# Side-chain edits in a nanobody against a YceI-like protein

A tyrosine on a target β-strand lies within the binding site, offering both an aromatic face for packing and a hydroxyl for hydrogen bonding. The target was a lipid/polyisoprenoid-binding YceI-like domain-containing protein from Bacteroidota, possibly represented by a single domain, and the binder was a 126-residue nanobody.

Target sequence: MMIGQLIEKEQIPQFKFIAAPEDKSATFKEKLEGALRLGNEFKAKTEISFQTDSGPKRIETTVWSLTDKYLQIKSGVLIPLKSILEIEY

Starting nanobody: QVQLQESGGGLVQAGGSLRLSCAASGRTSRIDLMGWYRQAPGKEREFVATILWENITNYADSVKGRFTISRDNAKNTVYLQMNSLKPEDTAVYYCAAEDQNSEKLPGYGDDGYDYWGQGTQVTVSS

Co-folded model of the target and the binder:
């Protein structure tokens, strides 16, 4: 089971993002490009955990867009890549 | 550095529209994420909308469908088109920007941005 308390994407605004212990942005970007394709083509869910000021959180959602610094998930929500702990799809 | 200047605020009746502008000057090549926040009297500053250079946008639930953020890269200016305004939209609206080298992590809170404007007042009368 992926690290972090399972939450809904609507709860994300309640938390502050903080940096993950290790910045794996480059590694996650490559992995997220796969998740973006699956989300766009198949509406497939991706499990993402990220660090917050209230501890690790995780969500299941569809990846919508990706930049060098940000992941956009369903409903337009943005998550900084530097906060991401794990990704599974 | 970067300076942000808001304009376009004013008094409008409920149901009306306003368009806010935020012009960036200085070392604008350092700007990445830009956004709008607002603060009503006695309340904390709250997230309204953000836009990435790539024109990827995100909105607070309370403004989705009514507000549209956009940017004009040739003018280094970000806009907030506010439609169907309500009295609860009354606030000082602030423009904010992330430096591309920032170590802050912008989210929905206001502590992830490097540059702020001085704000523009929007008042919606019933």
């Amino acid at each position: 089971m992926m690290i972090g308390q399972l939450i809904e994407k609507e709860q994300i605004p309640q938390f502050k993002f903080i940096a993950a212990p290790e910045d794996k942005s480059a590694t996650f970007k490559e992995k997220l490009e796969g998740a973006l394709r699956l989300g766009n083509e198949f509406k497939a869910k991706t499990e993402i955990s990220f660090q917050t000021d209230s501890g690790p959180k995780r969500i299941e959602t569809t990846v919508w867009s990706l930049t060098d610094k940000y992941l956009q998930i369903k409903s337009g929500v943005l998550i900084p890549l530097k906060s991401i702990l794990e990704i599974e799809y | 550095q970067v300076q942000l200047q808001e304009s376009g605020g004013g008094l409008v009746q409920a149901g009306g529209s306003l368009r806010l502008s935020c012009a960036a000057s200085g070392r604008t090549s350092r700007i990445d994420l830009m956004g709008w926040y607002r603060q009503a009297p006695g309340k904390e500053r709250e997230f309204v909308a953000t836009i990435l250079w790539e024109n990827i946008t995100n909105y607070a639930d309370s403004v989705k469908g009514r507000f549209t953020i956009s940017r004009d890269n040739a003018k280094n200016t970000v806009y907030l088109q506010m439609n169907s305004l309500k009295p609860e939209d009354t606030a000082v609206y602030y423009c904010a920007a992330e430096d591309q080298n920032s170590e802050k992590l912008p989210g929905y809170g206001d502590d992830g941005y490097d540059y702020w404007g001085q704000g523009t007042q929007v008042t919606v009368s019933s």

All structures and outcomes here come from computed predictions of the interface, with no affinities measured. Residues are numbered sequentially along each chain, not by an antibody scheme.

In the starting model, the binder's CDR2 lay against the target strands carrying Y70, Q72 and L78, while CDR3 reached target P13 and the loop from K16 to A19. Each candidate was made from and compared with the working design, the best variant up to that point.

## 1. I56N

I56N was predicted to impair binding and was not kept. In CDR2, I56 had packed against target S65 and Q72, whereas the asparagine variant could not be placed reliably. Asparagine is similar in size but polar, so the position probably benefited from a hydrocarbon surface, even beside polar target residues.

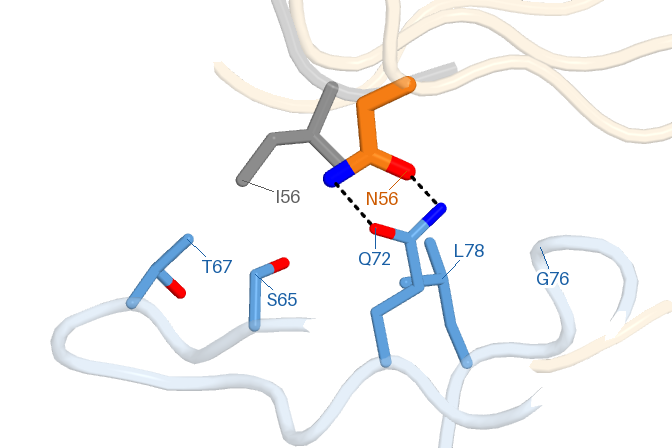
I56N near target S65, T67 and Q72, with the old side chain in gray, the new one in orange and target residues in blue. Each close-up shows one of several predicted models, with close polar atoms joined by dashes; the text follows the consensus of the predictions, so the two can differ.

## 2. T50L/Y108P

Predicted binding was far weaker with T50L/Y108P, and both edits were dropped. T50 in CDR2 had only grazed target L78, while Y108 in CDR3 had rested on target P13. No dependable complex emerged. Proline removes the aromatic ring and constrains the backbone, and leucine adds bulk, but their effects could not be separated.

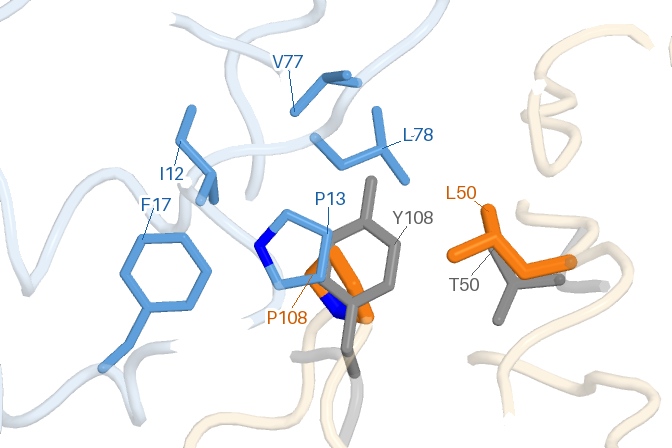
Y108P and T50L with target I12, P13, F17, V77 and L78.

## 3. L105Y

The L105Y candidate was predicted to bind far worse. L105 in CDR3 had nestled among target F17, I18, A19, P80 and K82, a largely nonpolar patch. With tyrosine, the binding mode became uncertain, plausibly because a rigid ring with a polar tip did not fit the space that leucine had filled.

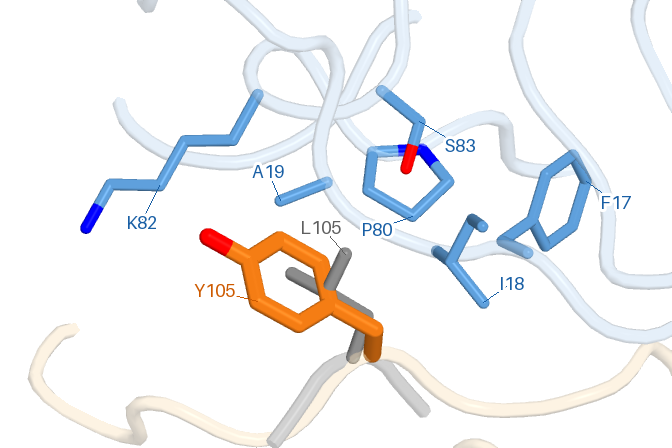
L105Y among target F17, I18, A19, P80 and K82.

## 4. E54H

E54H was computed to be unfavorable. The CDR2 glutamate had packed against target loop residue T67, and the histidine variant gave no trustworthy arrangement. A flexible, negatively charged side chain may have suited this spot better than a mostly neutral ring, although E54 had formed no salt bridge.

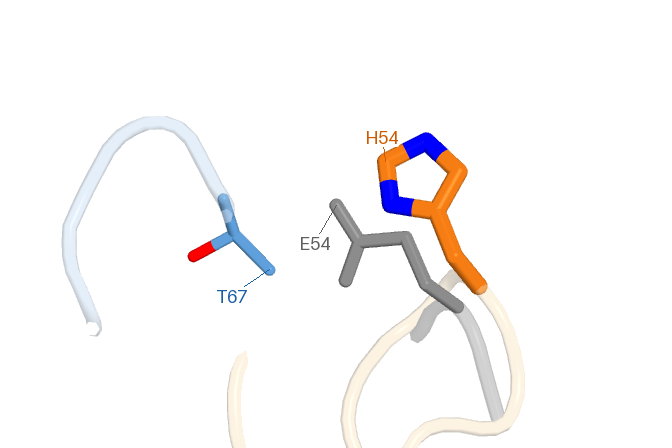
E54H beside target T67.

## 5. N58T

N58T weakened predicted binding. N58 in CDR2 had lain against target strand residues G76 and L78, but the contacts of threonine could not be assigned with confidence. Threonine branches close to the backbone and has less reach, which may have prevented a similar fit along the strand.

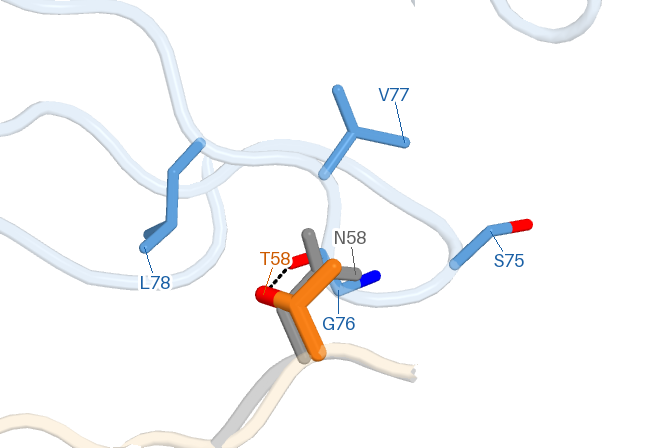
N58T beside target S75, G76, V77 and L78.

## 6. Y108I

Y108I was predicted to impair binding severely. The CDR3 tyrosine had packed on P13 in a target helix, and the isoleucine variant lacked a well-defined placement. Aromatic rings often stack favorably on proline, so this single edit suggested that hydrophobicity alone could not replace the ring's shape and reach.

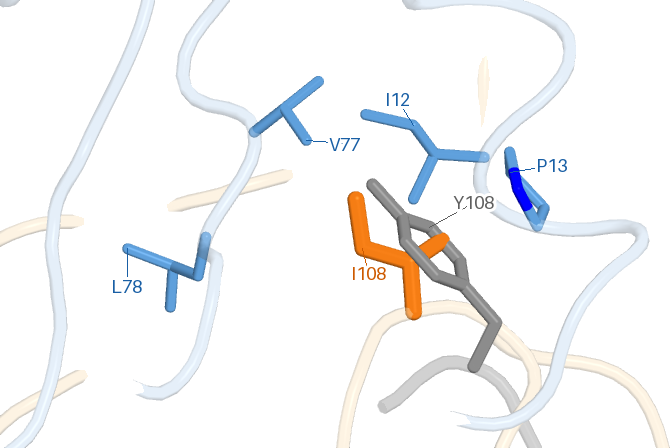
Y108I with target I12, P13, V77 and L78.

## 7. T57Y

With T57Y, the nanobody was predicted to bind worse. T57 in CDR2 had hydrogen-bonded through its backbone to target Q72, and the variant produced no reliable complex. Tyrosine could in principle make the same bond, so the contacts did not explain the result. An effect on local backbone shape was one possibility.

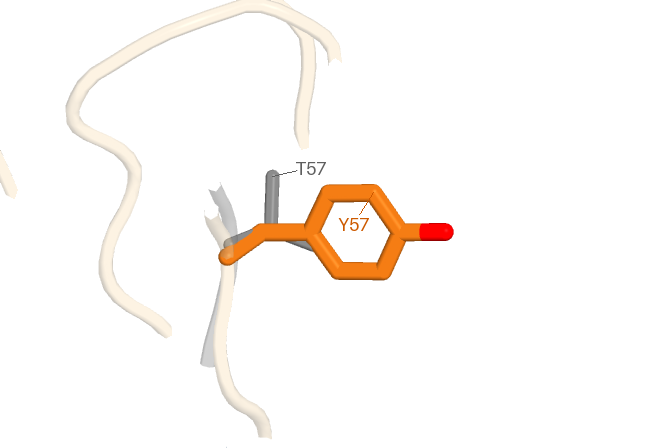
T57Y on the binder, with no target residue close enough to be drawn.

## 8. N58W

N58W was computed to be strongly unfavorable. Where the CDR2 asparagine had fitted against target G76 and L78, tryptophan left the binder's placement unresolved. Glycine lets a partner approach the target backbone closely, and the large indole was probably hard to accommodate at that distance.

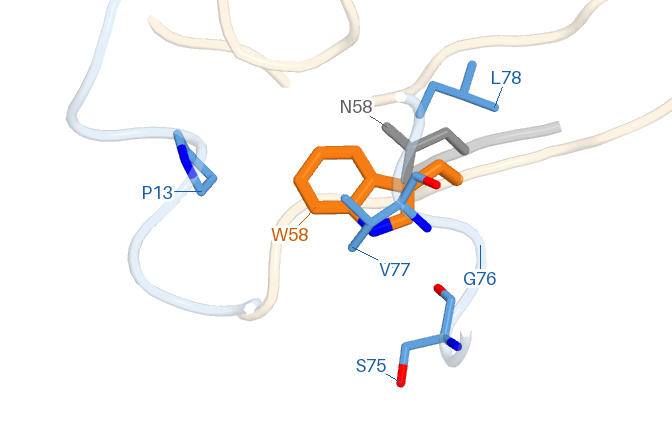
N58W with target P13, S75, G76, V77 and L78.

## 9. P106D

Predicted binding was weaker with P106D, so the starting sequence remained the working design. Like the CDR3 proline, aspartate only brushed target F17, Y70 and P80, but the binder shifted. Binder L52 lost target Y70 and L78, and binder I56 lost target Q72, while binder L33 gained packing on target L78. Proline may therefore have held a loop shape that supported contacts elsewhere.

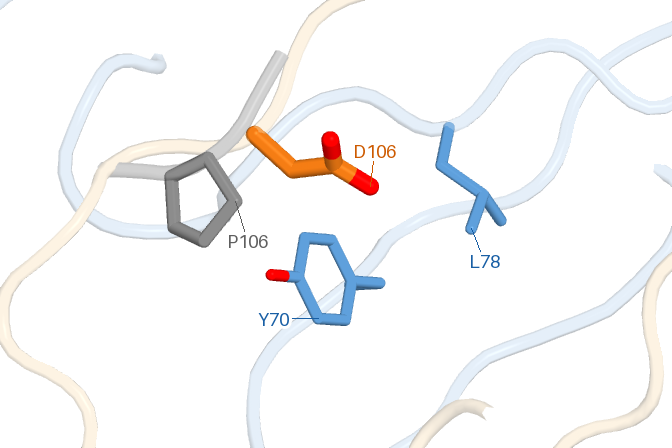
P106D near target Y70 and L78.

## 10. N58E/L105I

N58E/L105I was predicted to improve binding, and this candidate became the working design. In CDR2, E58 retained packing on target G76 and L78, added target V77 and hydrogen-bonded to the backbone of target L78. Glutamate's longer, slender side chain presumably brought an acceptor within reach of the strand.

In CDR3, I105 kept target F17, I18, A19 and P80 but lost K82, and binder Y108 gained packing on target I12 and F17. Neither edit was tested alone, so the credit belonged to the pair.

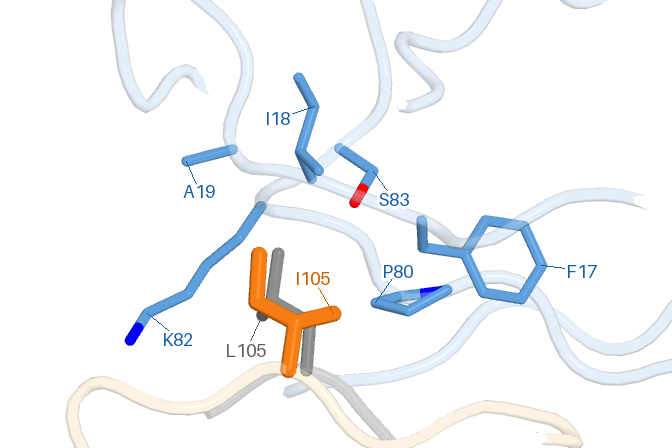
L105I among target F17, I18, A19, P80 and K82.

## 11. T28I

The T28I candidate was predicted to bind better, and the edit was carried forward. Neither threonine nor isoleucine at this CDR1 position made a persistent contact with the target. Elsewhere, binder I56 picked up packing on target S65, and binder L33 lost it on target Y70. These changes offered no clear explanation, and the effect may have been indirect.

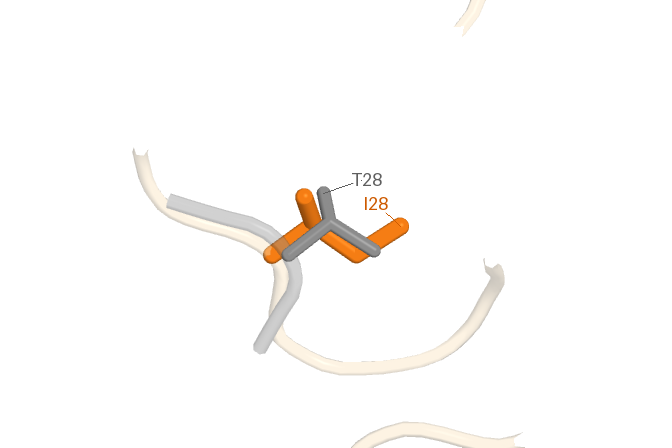
T28I on the binder, with no target residue near enough to appear.

## 12. P106M

P106M made predicted binding much weaker and was not retained. Proline had lightly touched target F17, Y70 and P80, whereas methionine packed against target Y70 and L78. Binder E98 gained a salt bridge with target K69, binder I105 exchanged target A19 for K82, and binder Y108 lost target F17. As with aspartate, giving up proline's backbone constraint may have disturbed CDR3, a cost that closer local packing did not offset.

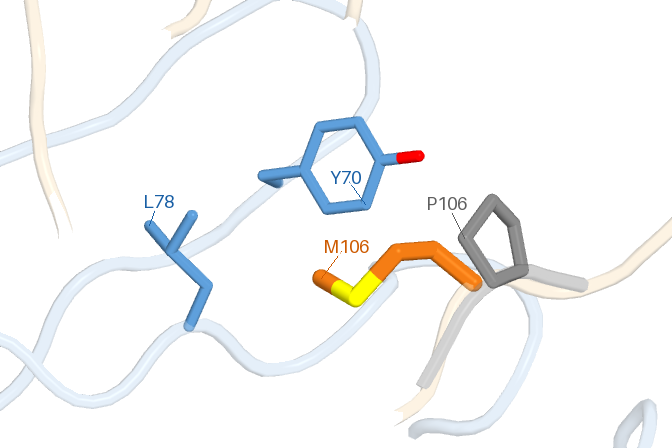
P106M beside target Y70 and L78.

## 13. E54N

E54N was computed to be highly unfavorable, and glutamate stayed. Packing on target T67 dwindled to a glancing contact, and binder I56 lost target S65. These modest changes did not fully account for so large an effect. Together with E54H, the result suggested a preference for glutamate's reach, its charge or both.

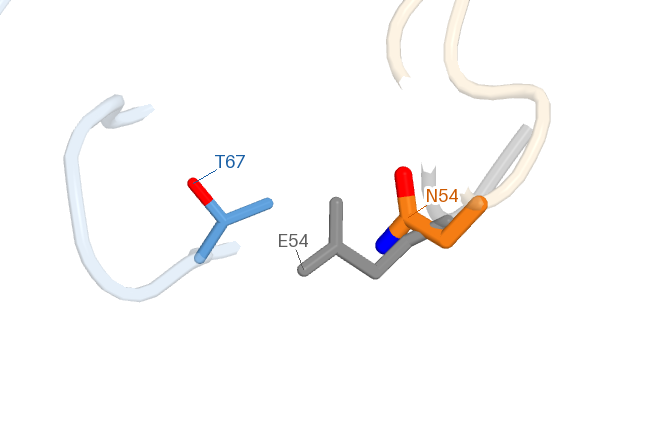
E54N next to target T67.

## 14. E98L

Predicted binding was stronger with E98L, which joined the working design. The CDR3 glutamate had hydrogen-bonded to target Y70, although its initial salt bridge with target K69 was absent by this stage. Leucine only skimmed that tyrosine, while binder L33 regained packing on it and binder I56 lost target S65. One hydrogen bond may not have repaid the cost of partly burying a charge, making a nonpolar neighbor preferable for the ring.

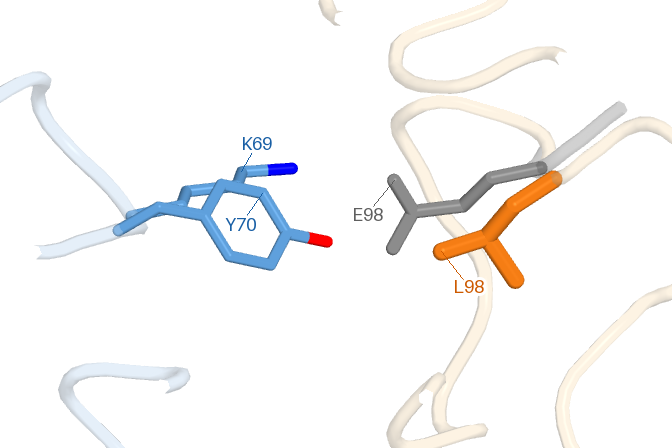
E98L near target K69 and Y70.

## 15. L52H

L52H was predicted to impair binding and was set aside. L52 in CDR2 had spanned target Y70 and L78, whereas histidine packed on target T67 and Y70. A new salt bridge between binder R30 and target D68 did not compensate. The likely cost was the loss of nonpolar contact with target L78.

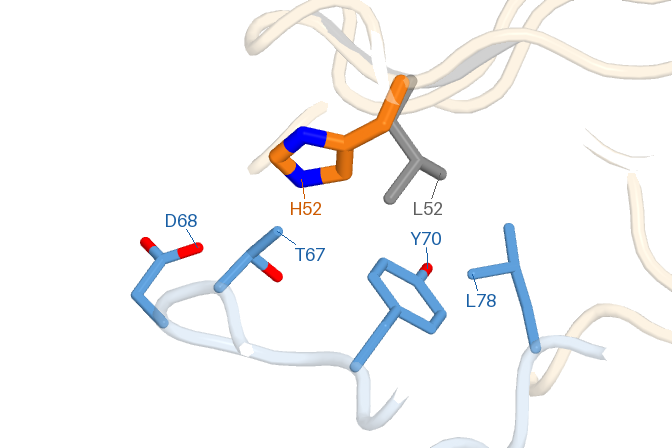
L52H with target T67, D68, Y70 and L78.

## 16. E58K/L98V

The E58K/L98V candidate was predicted to bind far worse, and neither edit was kept. Binder E58 had packed along target G76 to L78 and hydrogen-bonded to that strand's backbone, while binder L98 had grazed target Y70. The variant could not be positioned with confidence. Lysine reverses the charge and cannot accept that hydrogen bond, a plausible cause, but the shorter valine may also have contributed.

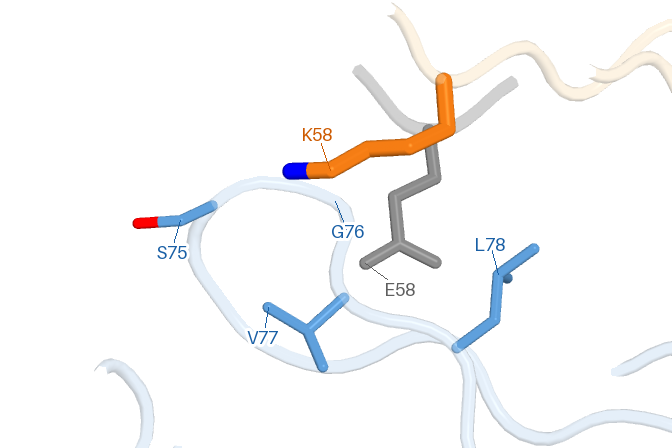
E58K beside target S75, G76, V77 and L78.

## 17. L52I

L52I greatly weakened predicted binding, leaving the working design unchanged. The CDR2 leucine had packed against target Y70 and L78, and its isomer yielded no dependable binding mode. Isoleucine is equally large but branches nearer the backbone, so this position appeared to depend on shape as well as hydrophobicity.

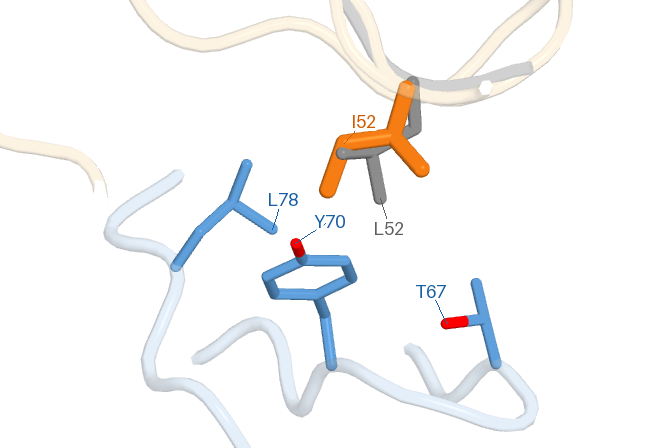
L52I laid onto the earlier design's pose, with target T67, Y70 and L78.

## The resulting design and the target's preferences

The best design overall was candidate 14, which carried T28I/N58E/E98L/L105I. It was predicted to bind far better than the start, and its interface was modelled with confidence.

Final nanobody: QVQLQESGGGLVQAGGSLRLSCAASGRISRIDLMGWYRQAPGKEREFVATILWENITEYADSVKGRFTISRDNAKNTVYLQMNSLKPEDTAVYYCAALDQNSEKIPGYGDDGYDYWGQGTQVTVSS

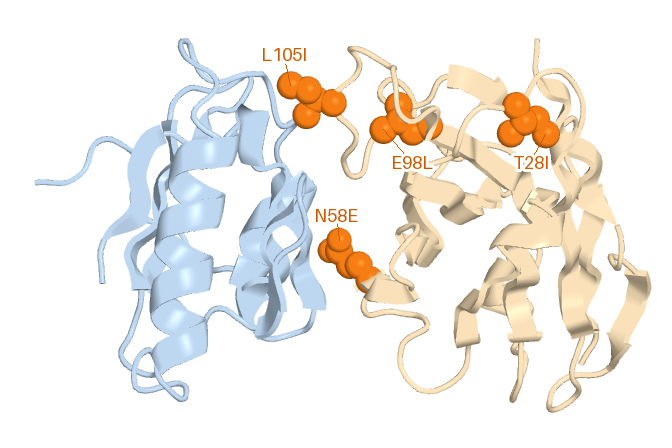
The whole final complex, with the target in pale blue, the binder in pale orange and side chains that differ from the start as orange spheres.

Along the target strands, the predictions favored nonpolar packing combined with hydrogen bonds involving the backbone. Binder L52 covered target Y70 and L78, with binder L33 and P106 also against the tyrosine and a nonpolar L98 nearby. Binder I56 packed on target Q72, the backbone of binder T57 bonded to the same residue, and framework K64 bonded to the backbone of target S75. Glutamate was preferred at binder position 54 and, as part of a paired edit, at 58, where it reached the backbone of target L78.

At the target's loop and helix, the predictions favored an aliphatic side chain at binder position 105, against target F17, I18, A19 and P80, and tyrosine at 108, against target I12, P13 and F17. Binder D32 and D111 formed salt bridges with target K69 and K16, respectively, but were never varied. Binder I28 was favored without any steady contact.

The predictions argued against large aromatics at binder positions 57, 58 and 105, threonine at 58, asparagine at 56, histidine or asparagine at 54, and replacing P106 or Y108. At position 52 they favored leucine specifically, over both histidine and the closely related isoleucine.